The binder, a nanobody, covers a patch made mostly of loops, with a stretch of strand and a little helix, on an AAA+ ATPase domain-containing protein from Lachnospiraceae. The surface mixes hydrophobic side chains with charged and polar ones.

Target sequence: MFSEPVVMDELHSIHTSFVLNFYFQNNITFLMGDSGIGKSFIYSILQETSVEDERIICINYLDVHKNIFYIIQNAKKKLVIIDNADSLLTDEMRKWIAFDRDNQYLIIGRNPSNLMLTKENLFELIRKEESGIISFSIKNIFD

Starting nanobody: DVQLVESGGGLVQPGGSLRLSCAASESISNFAYVAWYRQGPGEQRELVAVITSFGFQEYADSVKGRFTISRDNAKNMVYLLMSNLRPEDTAVYYCNRHSDGPWGQGTQVTVSS

Folding the sequences together gives this model.
């Protein structure tokens, strides 16, 4: 499994009282998520960030009618953020992503199977609130 | 909040086996994962095994090949089958769906002759 991110080591975004501080350790980051408001909210902030950062491509359930596989196959040097991965990623797409050395992935879902992941790829969202500022970070589940 | 209650700990000889149980107050199929953690004397709490709602499993290196995590959705139970136990496995074991708490009482496992 590849360990070094190919696009960015860090992602920082500030939106009013919300702060994202993500530190990527591997080329594939699987963000383990319960059904819940935190991960969808994070996706929406990242989608807004992608408007200003061309290195970022965001894909979620609203894109289900697009050729998502074609988009991934033709991406170069992109951080590909995939929400709703359980419903959107076929086994074929998962195999492609597992061997893709050109792009970096942040995958949000419940099922990390068929991505050739190990414990080093499994992360959870950490939310902290101080003085009206909500910060989000990711932490390896095994740390 | 969801409550997770640990049980099944005890005193066991080196090389022995135990099965820990984690009973949930709501359906475990709604969780992204359930994990077993342990905290030995004077040590930090560490994750030892995780199981996802889709059956994906991973283990800490120190227990891989000896411990097996499993789930029974019908009974709302998660289990940790511990085999070939060693003195260093002595700890209070906790199950949780979050790495930062809240924590239950845990269940003590003591491996000693």
């Amino acid at each position: 499994m590849f360990s070094e991110p190919v696009v960015m080591d860090e992602l920082h975004s500030i939106h009013t009282s919300f702060v994202l501080n993500f530190y990527f350790q591997n080329n594939i980051t699987f963000l383990m998520g319960d059904s819940g408001i935190g991960k969808s909210f994070i996706y929406s902030i990242l989608q807004e960030t992608s408007v200003e950062d061309e290195r970022i491509i965001c894909i979620n359930y609203l894109d289900v009618h697009k050729n998502i596989f074609y988009i991934i196959q033709n991406a170069k040097k992109k951080l590909v953020i995939i929400d709703n991965a359980d419903s959107l990623l076929t086994d074929e797409m998962r195999k492609w992503i597992a061997f893709d050395r050109d792009n970096q992935y942040l995958i949000i879902g419940r099922n990390p199977s068929n991505l050739m992941l190990t414990k080093e790829n499994l992360f959870e969202l950490i939310r902290k609130e101080e003085s009206g500022i909500i910060s989000f970070s990711i932490k390896n589940i095994f740390d | 909040d969801v409550q997770l209650v640990e049980s099944g700990g005890g005193l066991v000889q080196p090389g022995g086996s135990l099965r820990l149980s984690c009973a949930a107050s709501e359906s475990i199929s709604n969780f992204a994962y359930v994990a077993w953690y342990r905290q030995g004397p004077g040590e930090q709490r560490e994750l030892v095994a995780v199981i996802t709602s889709f059956g994906f499993q991973e283990y800490a290196d120190s227990v891989k090949g000896r411990f097996t995590i499993s789930r029974d959705n019908a009974k709302n139970m998660v289990y940790l089958l511990m085999s070939n136990l060693r003195p260093e496995d002595t700890a209070v074991y906790y199950c949780n769906r979050h790495s930062d708490g809240p924590w239950g009482q845990g269940t003590q496992v003591t491996v000693s002759s």

Structures and binding changes alike come from a computer model's assessment of each variant, and none is measured. Numbering runs sequentially along each chain, not by an antibody scheme. Every swap is made in the binder, and each candidate is compared with its parent, the best design so far.

Glu58 in CDR2 rests against the target's Thr118, Lys119 and Phe142. Does swapping Glu58 to Lys lose or gain affinity?

Prediction: It loses a great deal of affinity, and the starting design remains the parent. The candidate cannot be placed on the target reliably, so its contacts are unknown. A plausible cause is repulsion between the new positive charge and the target's Lys119.

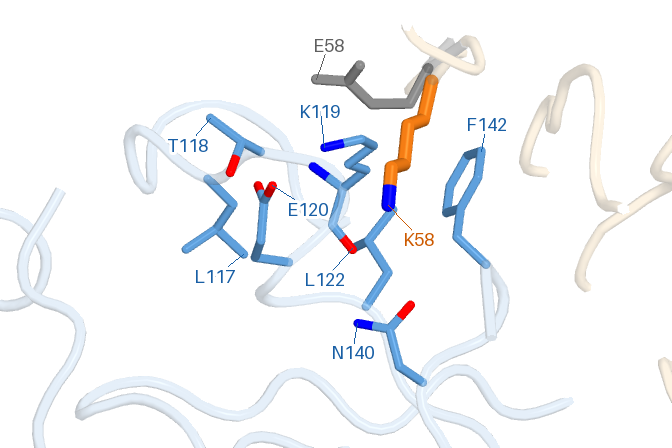
Glu58 to Lys, laid onto the parent's pose, with the old side chain gray, the new one orange and target residues, including Thr118, Lys119 and Phe142, blue. The close-ups each come from a single predicted structure, whose polar contacts are dashed; the text follows the consensus of the predictions, so the two can differ.

Tyr59 in CDR2 only grazes the target's Lys119 and Phe142. Would one expect Tyr59 to His to weaken binding?

Prediction: No, comparable binding is expected, and the parent stays. Histidine brushes the same residues, so neither ring seems to contribute much.

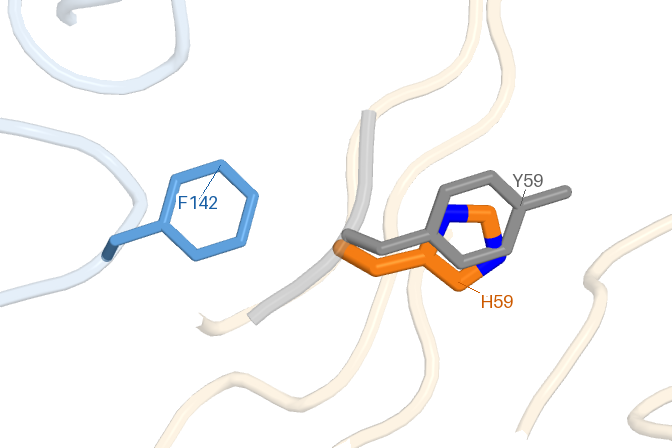
Tyr59 to His, beside the target's Phe142.

Val50 in CDR2 sits against the target's Phe142. Is Val50 to Thr a good or a bad idea for binding?

Prediction: A bad idea; modelled binding drops, and the swap is discarded. Threonine still meets Phe142, but its neighbors shift. The binder's Phe54 moves from target Arg110 to Pro112, its Phe56 moves from target Pro112 to Phe142, and its Glu58 gains a salt bridge to target Lys119. Threonine has valine's shape with a hydroxyl in place of a methyl, which probably suits this hydrophobic spot less well.

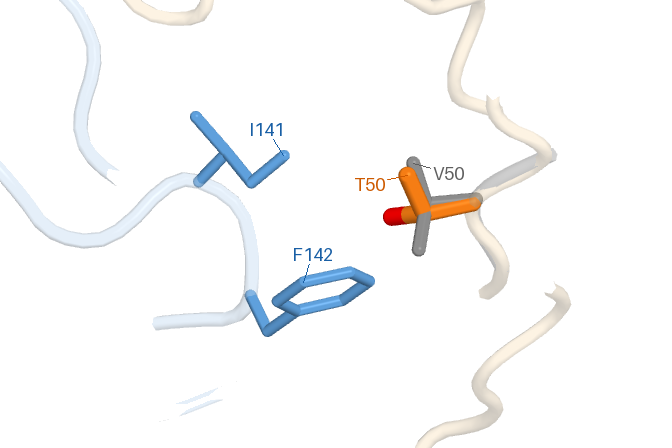
Val50 to Thr, with the parent laid onto the new pose, near the target's Ile141 and Phe142.

Ser29 in CDR1 hydrogen-bonds through its backbone to the target's Arg110. Would Ser29 to Val leave the nanobody binding any differently?

Prediction: No, essentially no differently, so serine stays. Valine keeps only a faint contact with Arg110, which suggests the bond is dispensable.

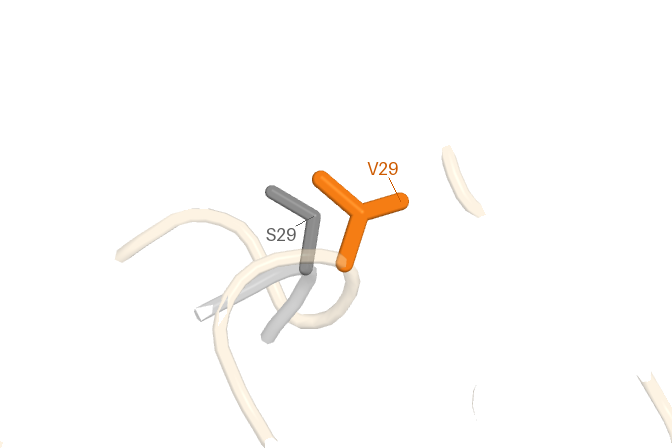
Ser29 to Val, with no target residue close enough to be drawn.

Ala32 in CDR1 lies against the target's Gly33 and Asp34, with a backbone hydrogen bond to the latter. Does Ala32 to Ser help or harm binding?

Prediction: Neither, really, and the parent stands. Serine keeps those contacts and adds a hydrogen bond to the backbone of Gly33, while the binder's Ser29 loses its bond to target Arg110. The new bond may only repay the cost of taking the hydroxyl out of water.

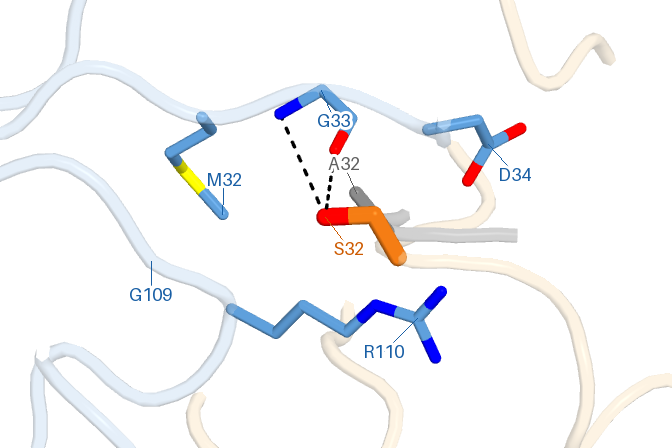
Ala32 to Ser, near the target's Gly33, Asp34 and Arg110.

Ser99 in CDR3 hydrogen-bonds to Glu124 on the target's strand. With Ser99 to Gln, is binding increased, decreased or unchanged?

Prediction: Decreased, so the swap is dropped. Glutamine lies against the target's Glu124 and Lys139 and bonds to Glu124 through its backbone instead. The binder also loses Ser29's bond to target Arg110 and Phe56's contact with target Pro112. The longer side chain may be unable to reproduce serine's close hydrogen bond.

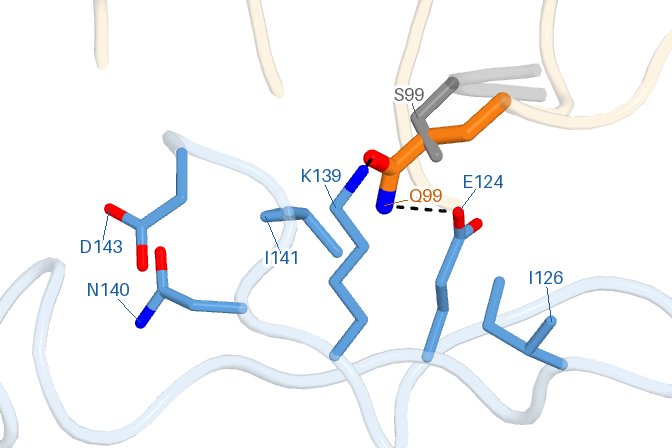
Ser99 to Gln, near the target's Glu124, Ile126 and Lys139.

The parent's Tyr59 still skims the target's Lys119 and Phe142. Does Tyr59 to Val gain or lose affinity?

Prediction: Neither gain nor loss, and tyrosine remains. Valine makes no lasting contact with the target. Together with the histidine result, this suggests that binding depends little on this side chain.

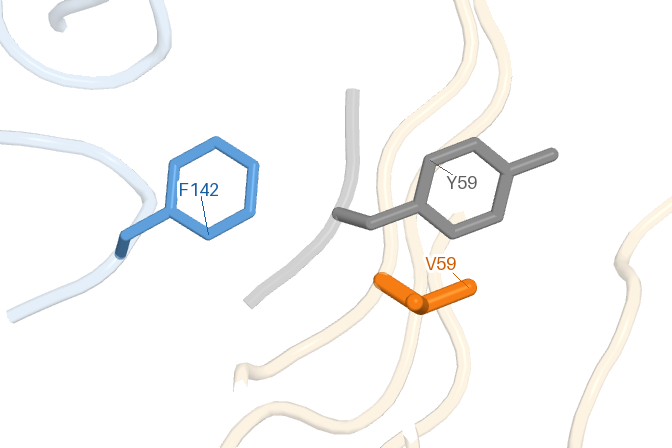
Tyr59 to Val, beside the target's Phe142.

Phe31 in CDR1 has only glancing contact with the target's Asp34 and Arg110. Should Phe31 to Met bind less well than the parent?

Prediction: No, better binding is expected, and this candidate becomes the parent. Methionine itself merely brushes Asp34, but the binder's Ala60 now meets target Phe142 and its His98 meets target Glu124. The local contacts do not explain the gain; perhaps the more flexible side chain lets the nanobody settle differently.

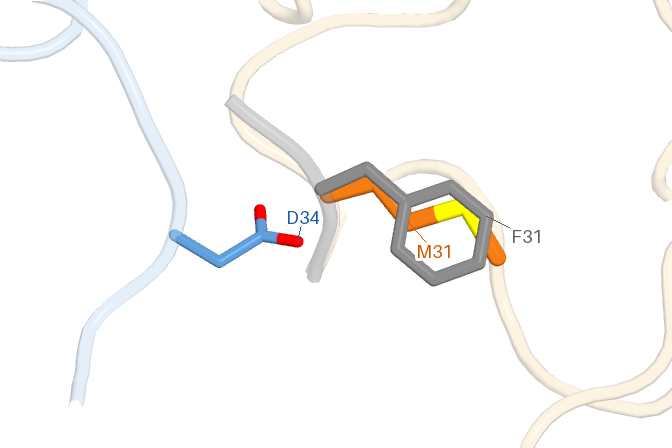
Phe31 to Met, beside the target's Asp34.

Glu58 now touches the target's Thr118, Lys119, Leu122 and Phe142, while Gly101 in CDR3 has no regular contact. Is Glu58 to Ala together with Gly101 to Ala a good or a bad idea?

Prediction: A good idea; computed affinity rises, and both swaps are carried forward. Ala58 keeps contact with the target's Lys119 and Phe142, and Ala101 stays off the interface. Ala58 may avoid burying a charge beside hydrophobic residues, or Ala101 may stiffen CDR3. Neither is tested alone, so the credit cannot be assigned.

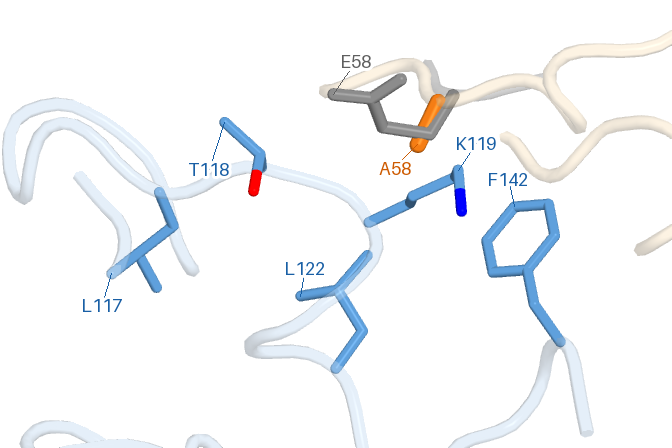
Glu58 to Ala, near the target's Lys119, Leu122 and Phe142.

Thr52 in CDR2 nestles against the target's Pro112. Would Thr52 to Gln make the nanobody bind any differently?

Prediction: Yes, far more weakly, so threonine stays. Glutamine reaches the target's Met32 as well as Pro112, but the binder's Ala58 loses contact with target Lys119. The longer polar side chain may crowd this spot and shift CDR2.

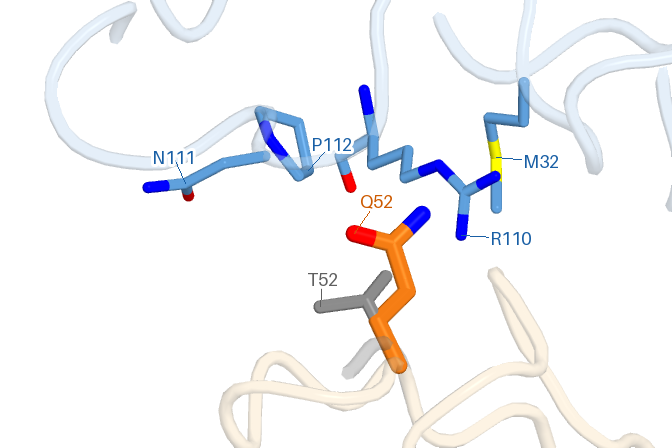
Thr52 to Gln, near the target's Met32 and Pro112.

Phe54 in CDR2 leans on the target's Arg110 and Asn111. Put plainly, does Phe54 to Asp help or harm?

Prediction: It helps binding, and Asp54 joins the parent. Aspartate gives up the packing against Arg110 but touches Asn111 and hydrogen-bonds to it. This polar stretch of loop probably suits a small polar partner better than a hydrophobic ring. The nearby positive charge of Arg110 may also help, though no salt bridge appears.

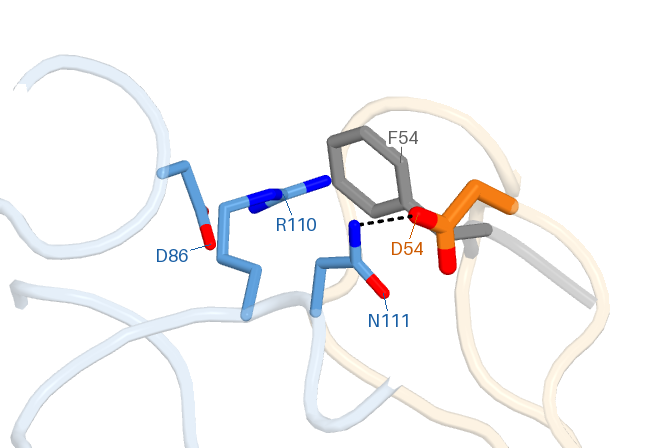
Phe54 to Asp, near the target's Asp86, Arg110 and Asn111.

Phe56 in CDR2 covers the target's Pro112, Ser113 and Leu122. Does Phe56 to Tyr leave binding increased, decreased or unchanged?

Prediction: Essentially unchanged, and phenylalanine is retained. Tyrosine keeps only Pro112 of those partners and adds a hydrogen bond to the backbone of target Leu117, while the binder's Ala58 parts from target Lys119. The new bond may offset the lost packing.

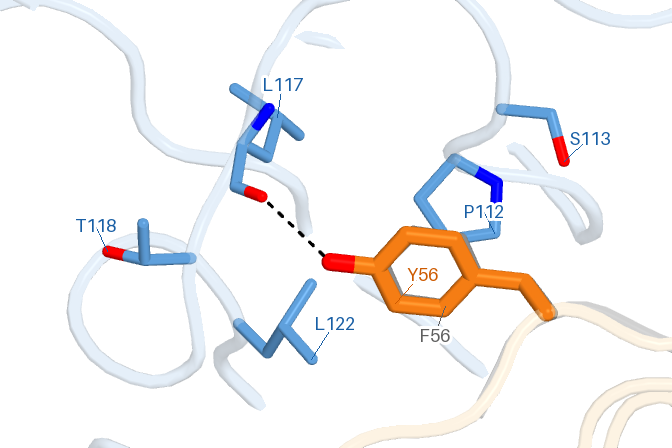
Phe56 to Tyr, near the target's Pro112, Leu117 and Leu122.

Tyr33 in CDR1 presses on the target's Met32 and Gly33 and hydrogen-bonds to its Glu124. Does Tyr33 to Thr lose or gain affinity?

Prediction: It loses affinity heavily and is set aside. Threonine only grazes the target's Met32, Asp34 and Arg110. The binder's Ser29, Ala32 and Val50 also lose contacts with the target's Arg110, Gly33 and Ile141, respectively. Threonine seems too short to fill the ring's space or reach Glu124.

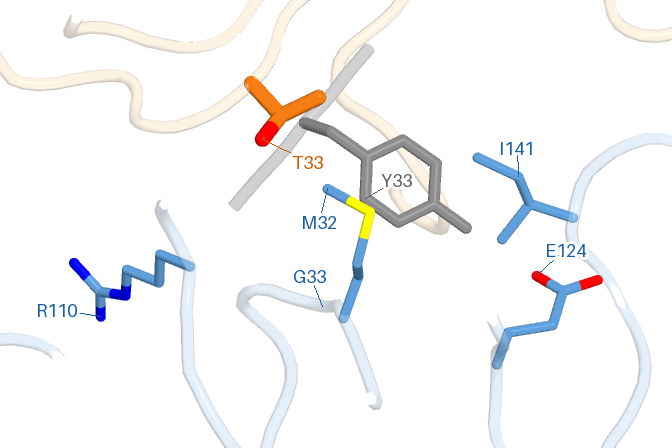
Tyr33 to Thr, near the target's Met32, Gly33 and Glu124.

The parent's Tyr33 still spans the target's Met32, Gly33 and Glu124, while Asp100 in CDR3 just reaches target Ile126 and Arg127. Would one anticipate weaker binding from Tyr33 to Lys combined with Asp100 to Tyr?

Prediction: Yes, weaker binding is anticipated, and neither swap is kept. Lys33 touches target Met32 and forms a salt bridge with Glu124, and Tyr100 lies against target Ile37 and Ile126. However, the binder's His98 loses its hydrogen bond to the backbone of target Leu125, and its Ser99 loses a backbone bond to Glu124. Lysine may replace the ring only in part, but either swap could be responsible.

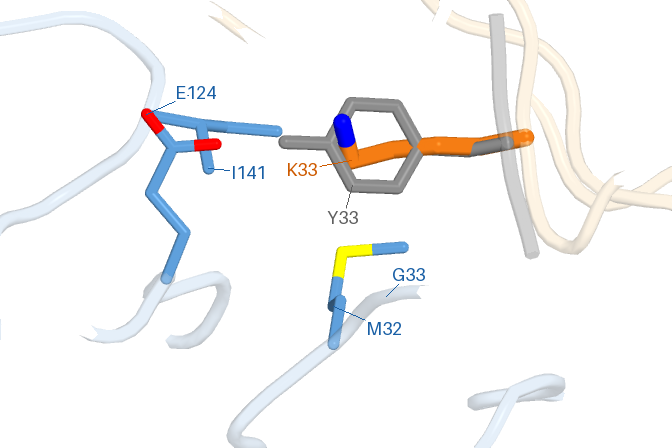
Tyr33 to Lys, near the target's Met32, Gly33 and Glu124.

His98 in CDR3 rests on the target's Glu124 and hydrogen-bonds to the backbone of its Leu125. Is His98 to Asn a good or a bad idea?

Prediction: Neither, really; modelled binding holds steady, and the parent stays. Asparagine has no persistent target contact, and the binder's Ser99 loses its backbone bond to Glu124. These bonds appear to add little, so their loss alone probably does not explain the previous candidate's decline.

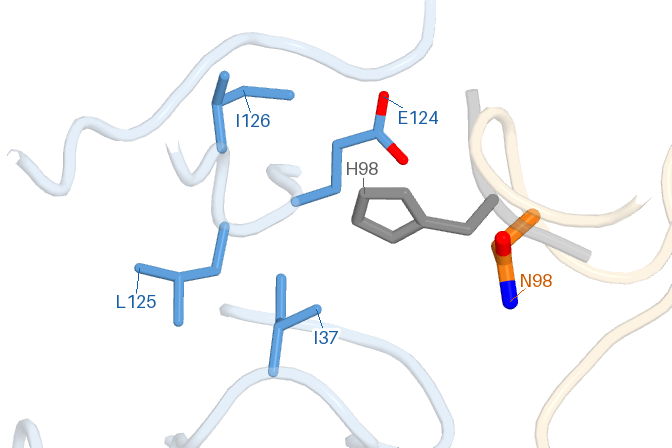
His98 to Asn, near the target's Glu124, Leu125 and Ile126.

The parent's Phe56 lies across the target's Pro112, Ser113 and Leu122. Would Phe56 to Leu bind any differently?

Prediction: Yes, much more weakly, and the swap is rejected. Leucine keeps only Pro112, while the binder's Thr52 gains contact with target Met32. Tyrosine sheds the same partners without penalty, so leucine probably suffers from having neither a broad ring nor a compensating hydrogen bond.

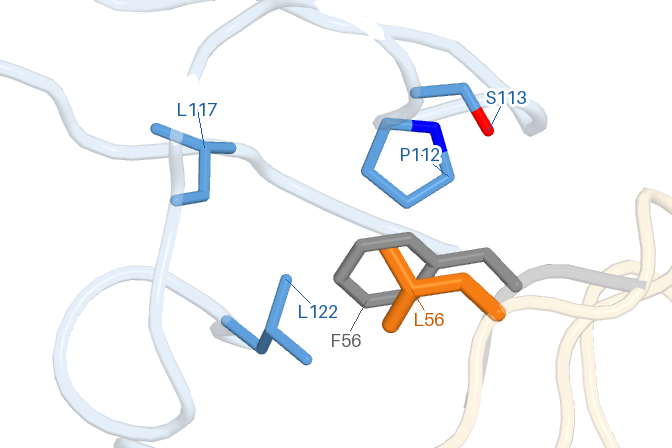
Phe56 to Leu, near the target's Pro112, Ser113 and Leu122.

Ala32 now touches the target's Gly33, Asp34 and Arg110 and retains its backbone bond to Asp34. Does Ala32 to Asn help or harm binding?

Prediction: Neither, so alanine stays. Asparagine keeps those contacts and bonds to the backbone of Gly33, while the binder's Ser29 loses its bond to target Arg110. As with serine, the extra polar contact seems to bring no net benefit.

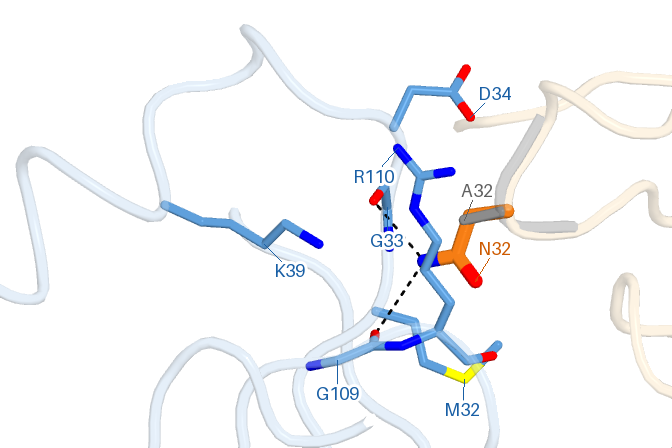
Ala32 to Asn, near the target's Gly33, Asp34 and Arg110.

The best design overall carries Phe31 to Met, Phe54 to Asp, Glu58 to Ala and Gly101 to Ala. It is predicted to bind far better than the start, and its interface is modelled with confidence.

Final sequence: DVQLVESGGGLVQPGGSLRLSCAASESISNMAYVAWYRQGPGEQRELVAVITSDGFQAYADSVKGRFTISRDNAKNMVYLLMSNLRPEDTAVYYCNRHSDAPWGQGTQVTVSS

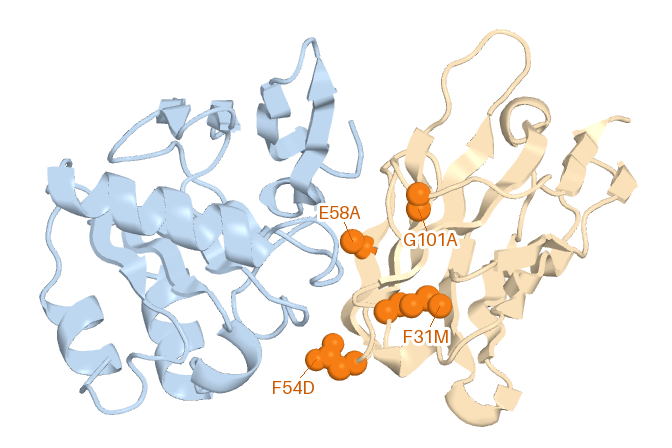
The whole final complex, with the target pale blue, the binder pale orange and the side chains that differ from the start as orange spheres.

What does this target want from a binder? The predictions favor aromatic anchors: tyrosine at binder position 33, reaching from target Met32 to Glu124, and phenylalanine or tyrosine at 56, over target Pro112. Around them they favor compact side chains, with hydrophobic valine at 50 against target Ile141 and Phe142, threonine at 52, aspartate at 54 bonding to target Asn111, and serine at 99 bonding to target Glu124. Methionine at 31 is preferred to phenylalanine, and alanines at 58 and 101 are favored as a pair. Salt bridges from the binder's Asp61 and Arg97 to the target's Lys119 and Asp34 appear in both the starting and final models, though no swap tests them.

The swaps tried at binder positions 29, 32, 59 and 98 make little predicted difference, even when hydrogen bonds come or go. The predictions argue against lysine at 58 beside target Lys119, a hydroxyl at 50, the longer glutamine at 52 or 99, and giving up the ring at 33 or 56.